# Refining an antibody Fv against a Bordetella STAS-domain protein

The target is a predicted NTP binding protein from Bordetella that contains a STAS domain: MVRFHTLRLDGELNIYRAQDTRQQLLRTVAGLASQPEPQALDIDLSGVSEIDTSGVQLLLATMRYAQSQGMDTRLVRHSVAVVEAMTLLGLDGYLSNTPQGKAAVQTQAPRPSADF

The starting binder is an antibody Fv: VH: QVQLVQSGAEVKKPGASVKVSCKASGYNFGSYLIHWVRQAPGQGLEWMGWIKPNSGKTNYAQKVQGRVTMTADTSTSTAYMDLRSLRSDDTAVYYCARNEVLKGLAVWGQGTTVTVSS VL: DIVMTQTPLSLSVTPGQPASISCKSSQSLLLDFDLYLLYWYLQKPGQPPQLLIYEHSKRASGVPDRFSGSGSGTDFTLKISRVEAEDVGIYYCMQNVDIPPTFGQGTKVEIK

Structure prediction before any mutation:
Amino acid sequence: MVRFHTLRLDGELNIYRAQDTRQQLLRTVAGLASQPEPQALDIDLSGVSEIDTSGVQLLLATMRYAQSQGMDTRLVRHSVAVVEAMTLLGLDGYLSNTPQGKAAVQTQAPRPSADF
Amino acid sequence: QVQLVQSGAEVKKPGASVKVSCKASGYNFGSYLIHWVRQAPGQGLEWMGWIKPNSGKTNYAQKVQGRVTMTADTSTSTAYMDLRSLRSDDTAVYYCARNEVLKGLAVWGQGTTVTVSS
Amino acid sequence: DIVMTQTPLSLSVTPGQPASISCKSSQSLLLDFDLYLLYWYLQKPGQPPQLLIYEHSKRASGVPDRFSGSGSGTDFTLKISRVEAEDVGIYYCMQNVDIPPTFGQGTKVEIK
Repeated sequence: MVRFHTLRLDGELNIYRAQDTRQQLLRTVAGLASQPEPQALDIDLSGVSEIDTSGVQLLLATMRYAQSQGMDTRLVRHSVAVVEAMTLLGLDGYLSNTPQGKAAVQTQAPRPSADF
Repeated sequence: QVQLVQSGAEVKKPGASVKVSCKASGYNFGSYLIHWVRQAPGQGLEWMGWIKPNSGKTNYAQKVQGRVTMTADTSTSTAYMDLRSLRSDDTAVYYCARNEVLKGLAVWGQGTTVTVSS
Repeated sequence: DIVMTQTPLSLSVTPGQPASISCKSSQSLLLDFDLYLLYWYLQKPGQPPQLLIYEHSKRASGVPDRFSGSGSGTDFTLKISRVEAEDVGIYYCMQNVDIPPTFGQGTKVEIK
């Protein structure tokens, strides 16, 4: 059985905050990847008030890295700021509804947009 | 303390299959990826794939996709690599290695020599 | 696939002298900001590989401080400040920023 862990990000996800947020995300991936039960990570973006290109790249790098460690990840509950940034960058494929009640882990590699 | 002990050497004919085992001890087996890496005689290291034992999730190198199956038995703390339709260029030492997040392949098994000859 | 190119492929070093091995990647190994997923391994004769350096510059547990890693982007270097007899073997760089993980072709280090 796969257990979903939710990590909520709040505030600005920009170049000034990205290194601290990166450490938080990498520590979360490392902690979950070492659990006895299978773990998956939902990154809750509902509290993200501002995001720039460095913030988007950090989210994508974290998802790629988690996949390389055998962990399924998803971006969930996108704020308006996140939706606008992802849409502008052609990354609409990462904008999904929260899959409440789903048993299956979303394991697809994020599809790179041809527009980015 | 952390140890990976592999099964013994194998001699196979072309077209056969081989299943190499990797028994882990000294840590929580289910929590760490096990990578498989091979080394042909006189050659460098070639990644074959990994398995996450607690989920059974795998990722295989494209070169061996379709011929390899990696499995794990958490009750015996043992990972397996099954390579089918063997060819002479599959002759190699096969290693299992435990991945640690960010640190990479920190613990390696002793290697299993597989020889494929007519 | 990211191609990893090591130079030289072979090194013969007088004991106590320094050695330097270059590893170049076909793409940046930057995961994010200052984090490079570049590793160095030593395979001593008759042994499996052992981890020396991770995150391009961090020494693994028990690795002597005469080993150091440096570099950025696509260009990385392993240095041994004073080569000892126990340092003989084949050194490999590896990247794990992209799937599949890939290794350099190896650098054989010998004592002359």

Residues are numbered sequentially along each chain, not by an antibody scheme. Every structure and binding effect described here is computed, and none is measured.

The site spans two target helices and the loops that follow them. The first helix presents A18, R22, L26 and A30, and leads through S34 into a loop containing P36 and P38. The second presents R64, Y65, S68 and Q69, followed by G70 and D72. The binder's CDR-H3 sits in the middle, against target Y65 and Q69, with CDR-H1 and CDR-H2 toward the loops and the light chain along the helices.

Each candidate is built from and compared with the working design, meaning the best one so far.

## The light chain along the helices

The first candidate makes three light-chain changes: L to F at position 35, N to D at position 96 and D to Q at position 98. The set is predicted to be advantageous.

In CDR-L1, F35 rests against target R22 and L26, which the leucine only grazes. In CDR-L3, D96 turns a marginal contact with target Q69 into a hydrogen bond, and Q98 just reaches target R64. Heavy-chain W50 and light-chain L31 also gain contacts, while light-chain D34 loses its salt bridge to target R22. Fuller packing and the new bond to Q69 are both plausible contributors, but their effects cannot be separated. This candidate becomes the working design.

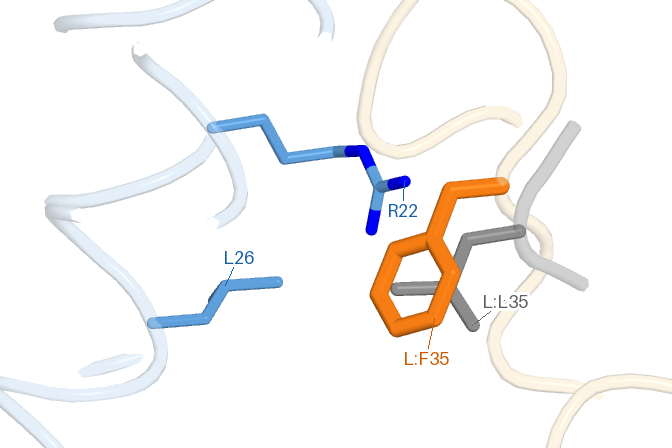
Light-chain L to F at position 35 is shown beside target R22 and L26, with the old side chain gray, the new one orange and the target blue. Only one of the repeated predictions is pictured each time, with dashes for its possible hydrogen bonds; some don't hold up in repeat predictions, and the text doesn't count them.

The next candidate combines S to D at heavy-chain position 31 with D to N at light-chain position 96. Computed binding goes down sharply.

In the working design, S31 in CDR-H1 hydrogen-bonds to the backbone of target S34 and Q35, and light-chain D96 bonds to target Q69. The candidate has no reliable bound structure, so its contacts are unknown. Aspartate lacks serine's hydrogen-bond donor and may suit that backbone poorly, though the light-chain reversal could also contribute. Neither change is kept.

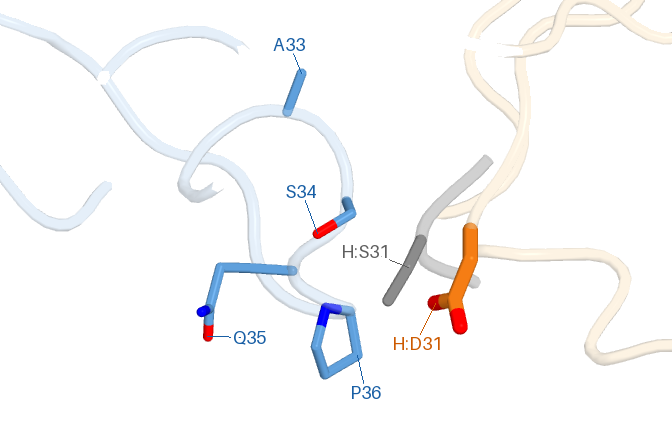
Heavy-chain S to D at position 31 is shown with target A33, S34, Q35 and P36.

Two light-chain changes follow, F to V at position 35 and V to M at position 97. Together they are expected to hurt.

V35 still meets target R22 but no longer reaches L26. In CDR-L3, M97 loses the valine's faint contact with target R64 and Y65. The salt bridge from light-chain D34 to target R22 returns without rescuing the candidate, which suggests that covering L26 may be worth more. The working design keeps F35 and V97.

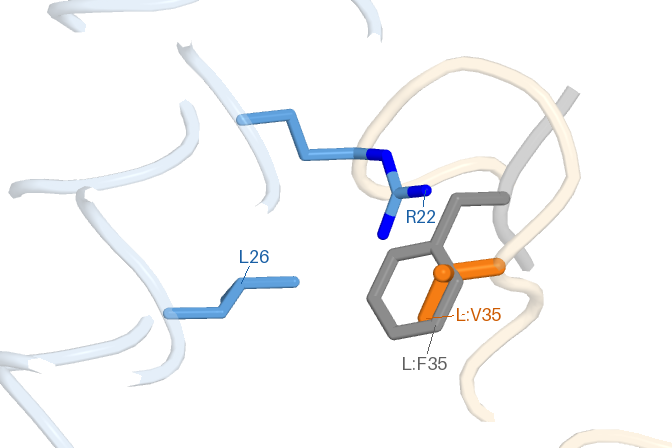
Light-chain F to V at position 35 is shown with target R22 and L26.

## Around target Y65 and Q69

Within CDR-H3, a candidate changes N to P at heavy-chain position 99 and L to F at position 102. The pair is predicted to be severely damaging.

Heavy-chain N99 normally hydrogen-bonds to target Q69, while L102 lies against target Y65 and bonds to it through its own backbone. Proline has no side-chain amide and constrains the loop, and phenylalanine may crowd the tyrosine. These remain inferences, because the candidate cannot be placed on the target with confidence. It is set aside.

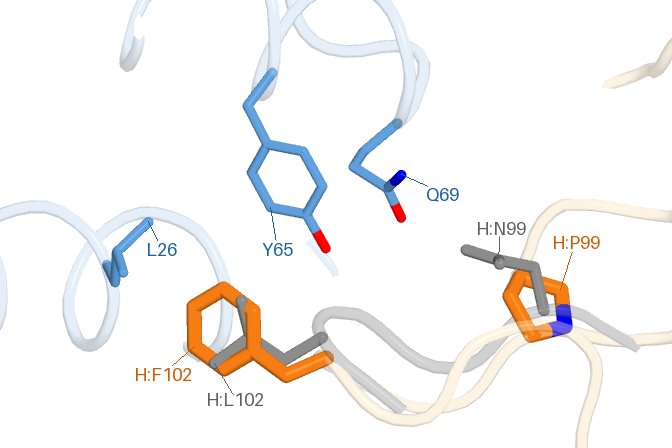
Heavy-chain N to P at position 99 and L to F at position 102 are laid onto the earlier design's pose, beside target L26, Y65 and Q69.

Another candidate pairs N to T at heavy-chain position 99 with Q to D at light-chain position 98. This is computed to be strongly unfavorable.

Again no dependable pose emerges. Light-chain Q98 only brushes target R64, and aspartate is the starting residue there, so suspicion falls more on disturbing the bond from heavy-chain N99 to target Q69. The pair alone cannot settle that, and both changes are dropped.

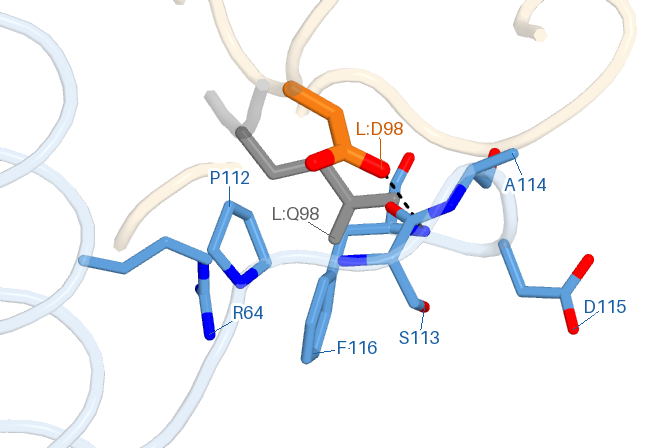
Light-chain Q to D at position 98 is shown with target R64 and P112 through F116.

With N to R at heavy-chain position 54 and L to I at heavy-chain position 102, computed binding goes down.

In CDR-H2, N54 bonds to the backbone of target Q35 and P36 and leans on P38. Arginine keeps the P36 bond and packs there, giving up Q35 and P38. Heavy-chain I102 preserves the interactions with target Y65 and adds contact with L26. The visible losses are thus at position 54, where a short amide may fit the target loop better, although neither change is isolated. The working design stands.

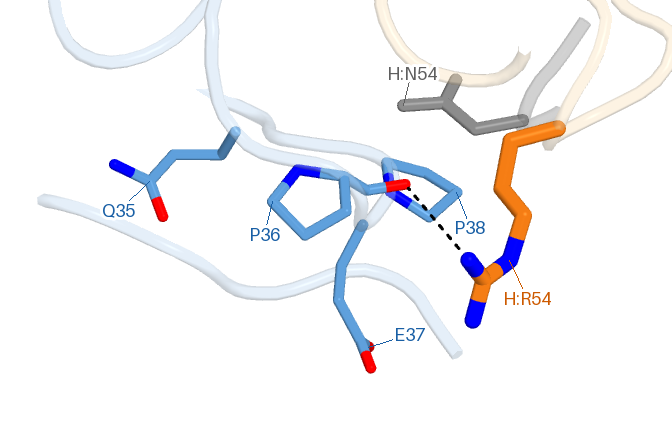
Heavy-chain N to R at position 54 is shown with target Q35, P36, E37 and P38.

Next come L to A at heavy-chain position 33 and F to D at light-chain position 35. They are predicted to be damaging.

L33 in CDR-H1 lies against target Q69, whereas alanine makes no lasting contact. Light-chain D35 forms a salt bridge with target R22 but loses L26, as valine does. A new charge pair apparently fails to repay the packing lost on both chains. Neither change carries forward.

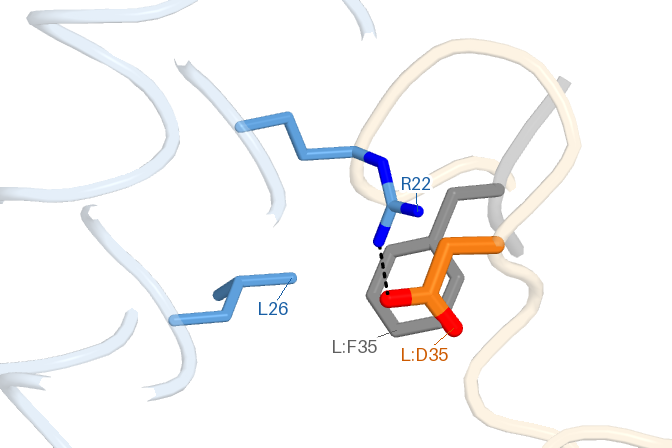
Light-chain F to D at position 35 is shown with target R22 and L26.

The following candidate has G to L at heavy-chain position 30 and I to L at light-chain position 99. Computed binding goes up.

In CDR-H1, L30 reaches target P36, where glycine offers no stable contact. In CDR-L3, L99 covers target Q67 and S68 just as isoleucine does. Elsewhere, heavy-chain W50 settles against target S68, heavy-chain K52 bonds to the G70 backbone and light-chain D32 meets A18, while heavy-chain S31 loses its bond to Q35. Nonpolar contact with the proline ring is a reasonable explanation, but either change could be responsible. Both enter the working design.

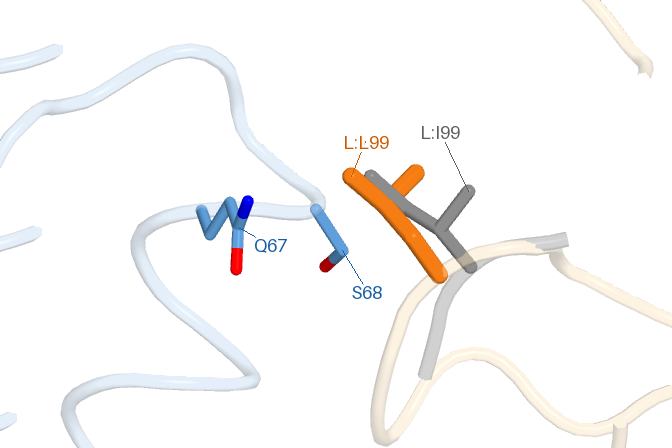
Light-chain I to L at position 99 is shown with target Q67 and S68.

Now N to T at heavy-chain position 99 is tried alone. It is expected to hurt badly.

The hydrogen bond to target Q69 dwindles to a glancing contact. Other contacts shift too: heavy-chain K52 switches backbone partners, and light-chain Q98 loses a bond it makes to target R64 in the working design. Threonine is polar, but its shorter, branched side chain probably cannot reach as the amide does. N99 stays.

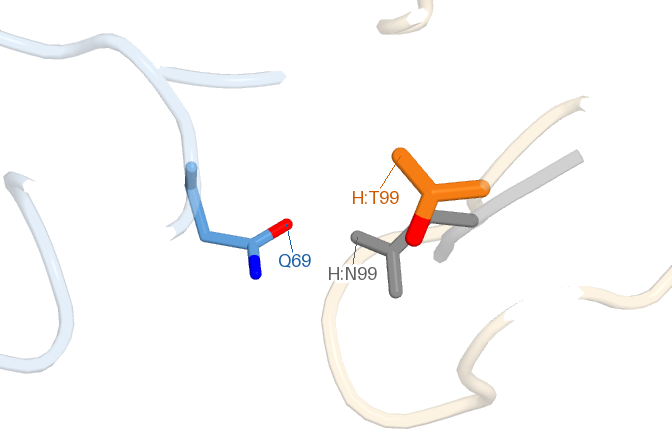
Heavy-chain N to T at position 99 is shown with target Q69.

## The heavy chain at the helix ends and loops

Changing N to D at heavy-chain position 28 is predicted to be tolerated, with essentially no difference in binding.

Either residue only skims target P36 from the edge of CDR-H1, so there seems little to gain or lose. The working design retains N28.

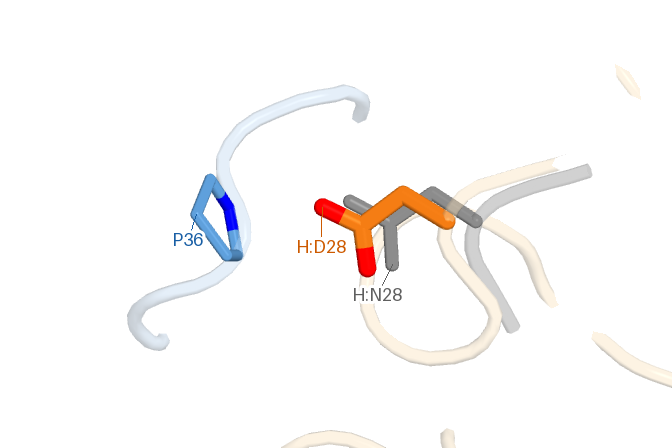
Heavy-chain N to D at position 28 is shown with target P36.

In CDR-H2, K to T at heavy-chain position 52 leaves computed binding about level.

Lysine lies against target G70 and bonds to its backbone, while threonine hardly reaches it. The contacts do not explain why this costs so little, though the lysine's shifting partners hint at a loosely held bond. K52 remains.

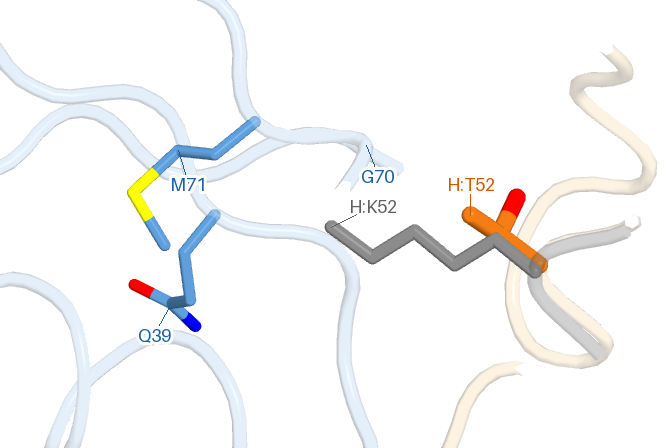
Heavy-chain K to T at position 52 is shown with target Q39, G70 and M71.

Back in CDR-H1, S to Y at heavy-chain position 31 is computed to be highly unfavorable.

Tyrosine spreads across target S34, Q35 and P36 but forfeits serine's hydrogen bond to the S34 backbone. Heavy-chain K52 also lets go of target G70, and light-chain Q98 loses its bond to R64. The ring may displace a close polar fit, so touching more of the target need not help. The change is discarded.

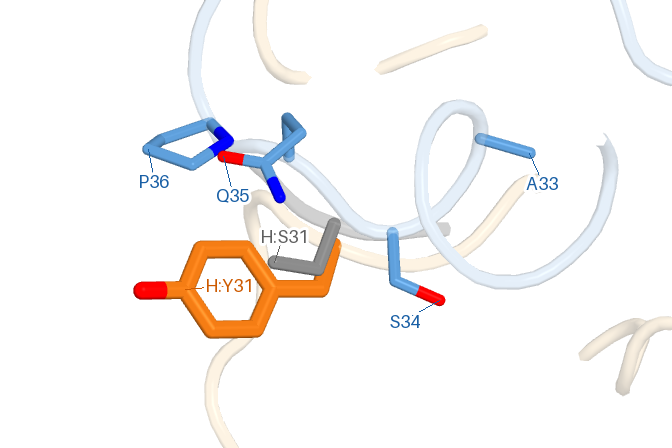
Heavy-chain S to Y at position 31 is shown with target A33, S34, Q35 and P36.

With V to K at heavy-chain position 101, computed binding goes down steeply.

This CDR-H3 valine nestles between the helices, against target A30, Y65 and Q69. The lysine candidate yields no trustworthy pose, plausibly because a long, charged side chain is hard to bury in that space. V101 is retained.

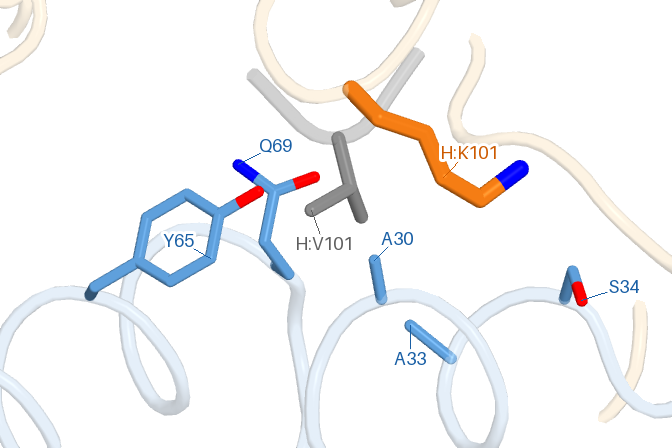
Heavy-chain V to K at position 101 is shown with target A30, A33, S34, Y65 and Q69.

A further candidate changes L to R at heavy-chain position 33 and K to R at heavy-chain position 57. The combination is predicted to be very damaging.

In the working design, L33 presses on target Q69 and K57 in CDR-H2 forms a salt bridge with target D72. Arginine conserves the charge at position 57 but introduces charge and bulk at 33, making the latter the likelier problem. With an uncertain pose and paired changes, that is only an inference. Both are left behind.

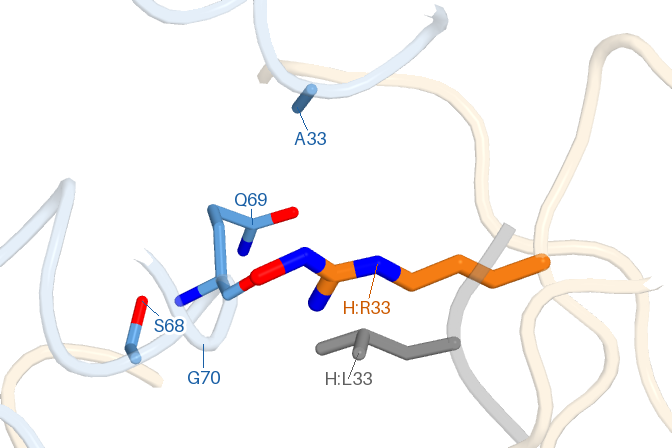
Heavy-chain L to R at position 33 is shown with target A33, S68, Q69 and G70.

## CDR-L1 and CDR-H3 on the helical face

In CDR-L1, D to G at light-chain position 32 is expected to help.

The aspartate contacts target A18 and R22 and forms a salt bridge with the latter. Glycine instead hydrogen-bonds to R22 through its backbone. Its light-chain neighbors gain packing, L31 on target Y65 and F33 on A18, although Q98 loses its bond to R64. Removing the side chain may let the loop settle closer to the helices. This candidate becomes the working design.

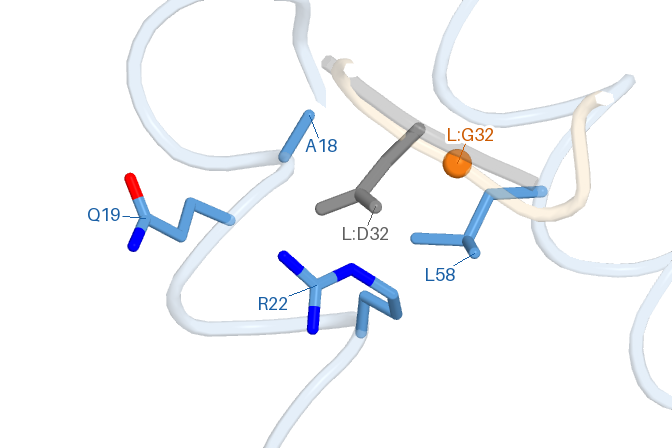
Light-chain D to G at position 32 is shown with target A18, Q19, R22 and L58.

Another candidate combines N to I at heavy-chain position 54, V to I at heavy-chain position 101 and L to I at light-chain position 37. It is computed to be unfavorable.

Heavy-chain I101 extends the valine's contacts to target V29 and A33. However, heavy-chain I54 trades the P36 backbone bond and P38 contact for packing on target P36 and E37, and light-chain I37 nearly loses target Y65. CDR-L3 gains hydrogen bonds, while light-chain G32 loses its bond to target R22 and F33 leaves A18. No single change can be blamed, and none is kept.

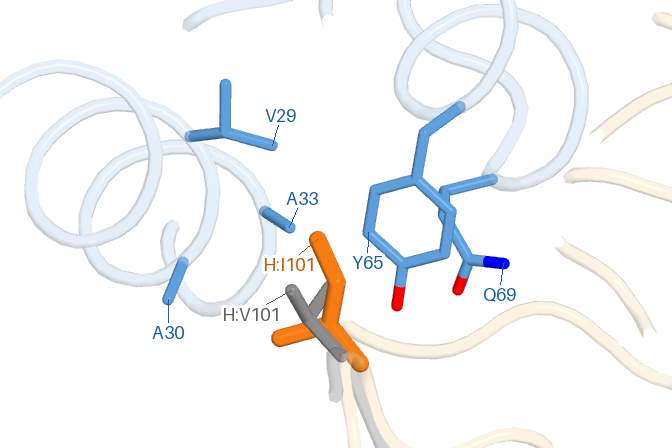
Heavy-chain V to I at position 101 is shown with target V29, A30, A33, Y65 and Q69.

## The whole interface

The best design overall carries G to L at heavy-chain position 30. Its light-chain changes are D to G at position 32, L to F at 35, N to D at 96, D to Q at 98 and I to L at 99. Its predicted binding is far better than the starting design's, and its interface is modelled with confidence.

Its sequence is: VH: QVQLVQSGAEVKKPGASVKVSCKASGYNFLSYLIHWVRQAPGQGLEWMGWIKPNSGKTNYAQKVQGRVTMTADTSTSTAYMDLRSLRSDDTAVYYCARNEVLKGLAVWGQGTTVTVSS VL: DIVMTQTPLSLSVTPGQPASISCKSSQSLLLGFDFYLLYWYLQKPGQPPQLLIYEHSKRASGVPDRFSGSGSGTDFTLKISRVEAEDVGIYYCMQDVQLPPTFGQGTKVEIK

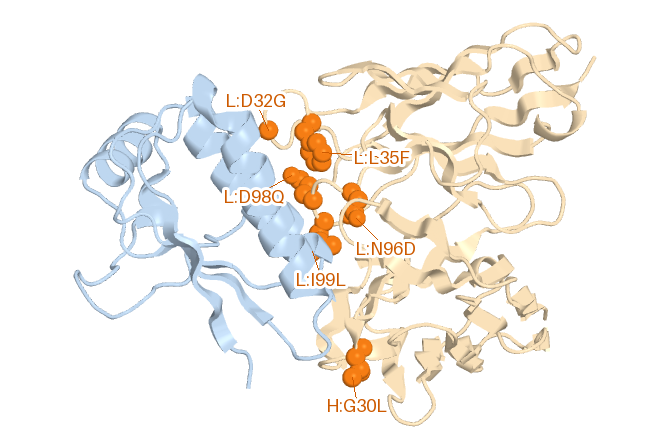
The final complex is shown with the target pale blue, the binder pale orange and the side chains that differ from the start as orange spheres.

At the center, the predictions favor surrounding target Y65 and Q69 with aliphatic side chains: heavy-chain L33, V101 and L102, and light-chain L31 and L37. Target Q69 also takes hydrogen bonds from heavy-chain N99 and light-chain D96. Single changes give the clearest support to the amide of heavy-chain N99, the compact nonpolar V101 and the small hydroxyl of S31.

Around target R22 and L26, they favor an aromatic residue at light-chain position 35 and glycine at 32. At the target's P36 loop, they lean toward leucine at heavy-chain position 30 and asparagine at 54. Apart from the glycine, these preferences rest on combined changes. Heavy-chain positions 28 and 52 each tolerate the one substitution tried.

The predictions argue against charge at heavy-chain position 101 and probably 33, a bulky ring at 31, and replacing the amide at 99. They also discourage pursuing a salt bridge to target R22 at the expense of close packing on the helices.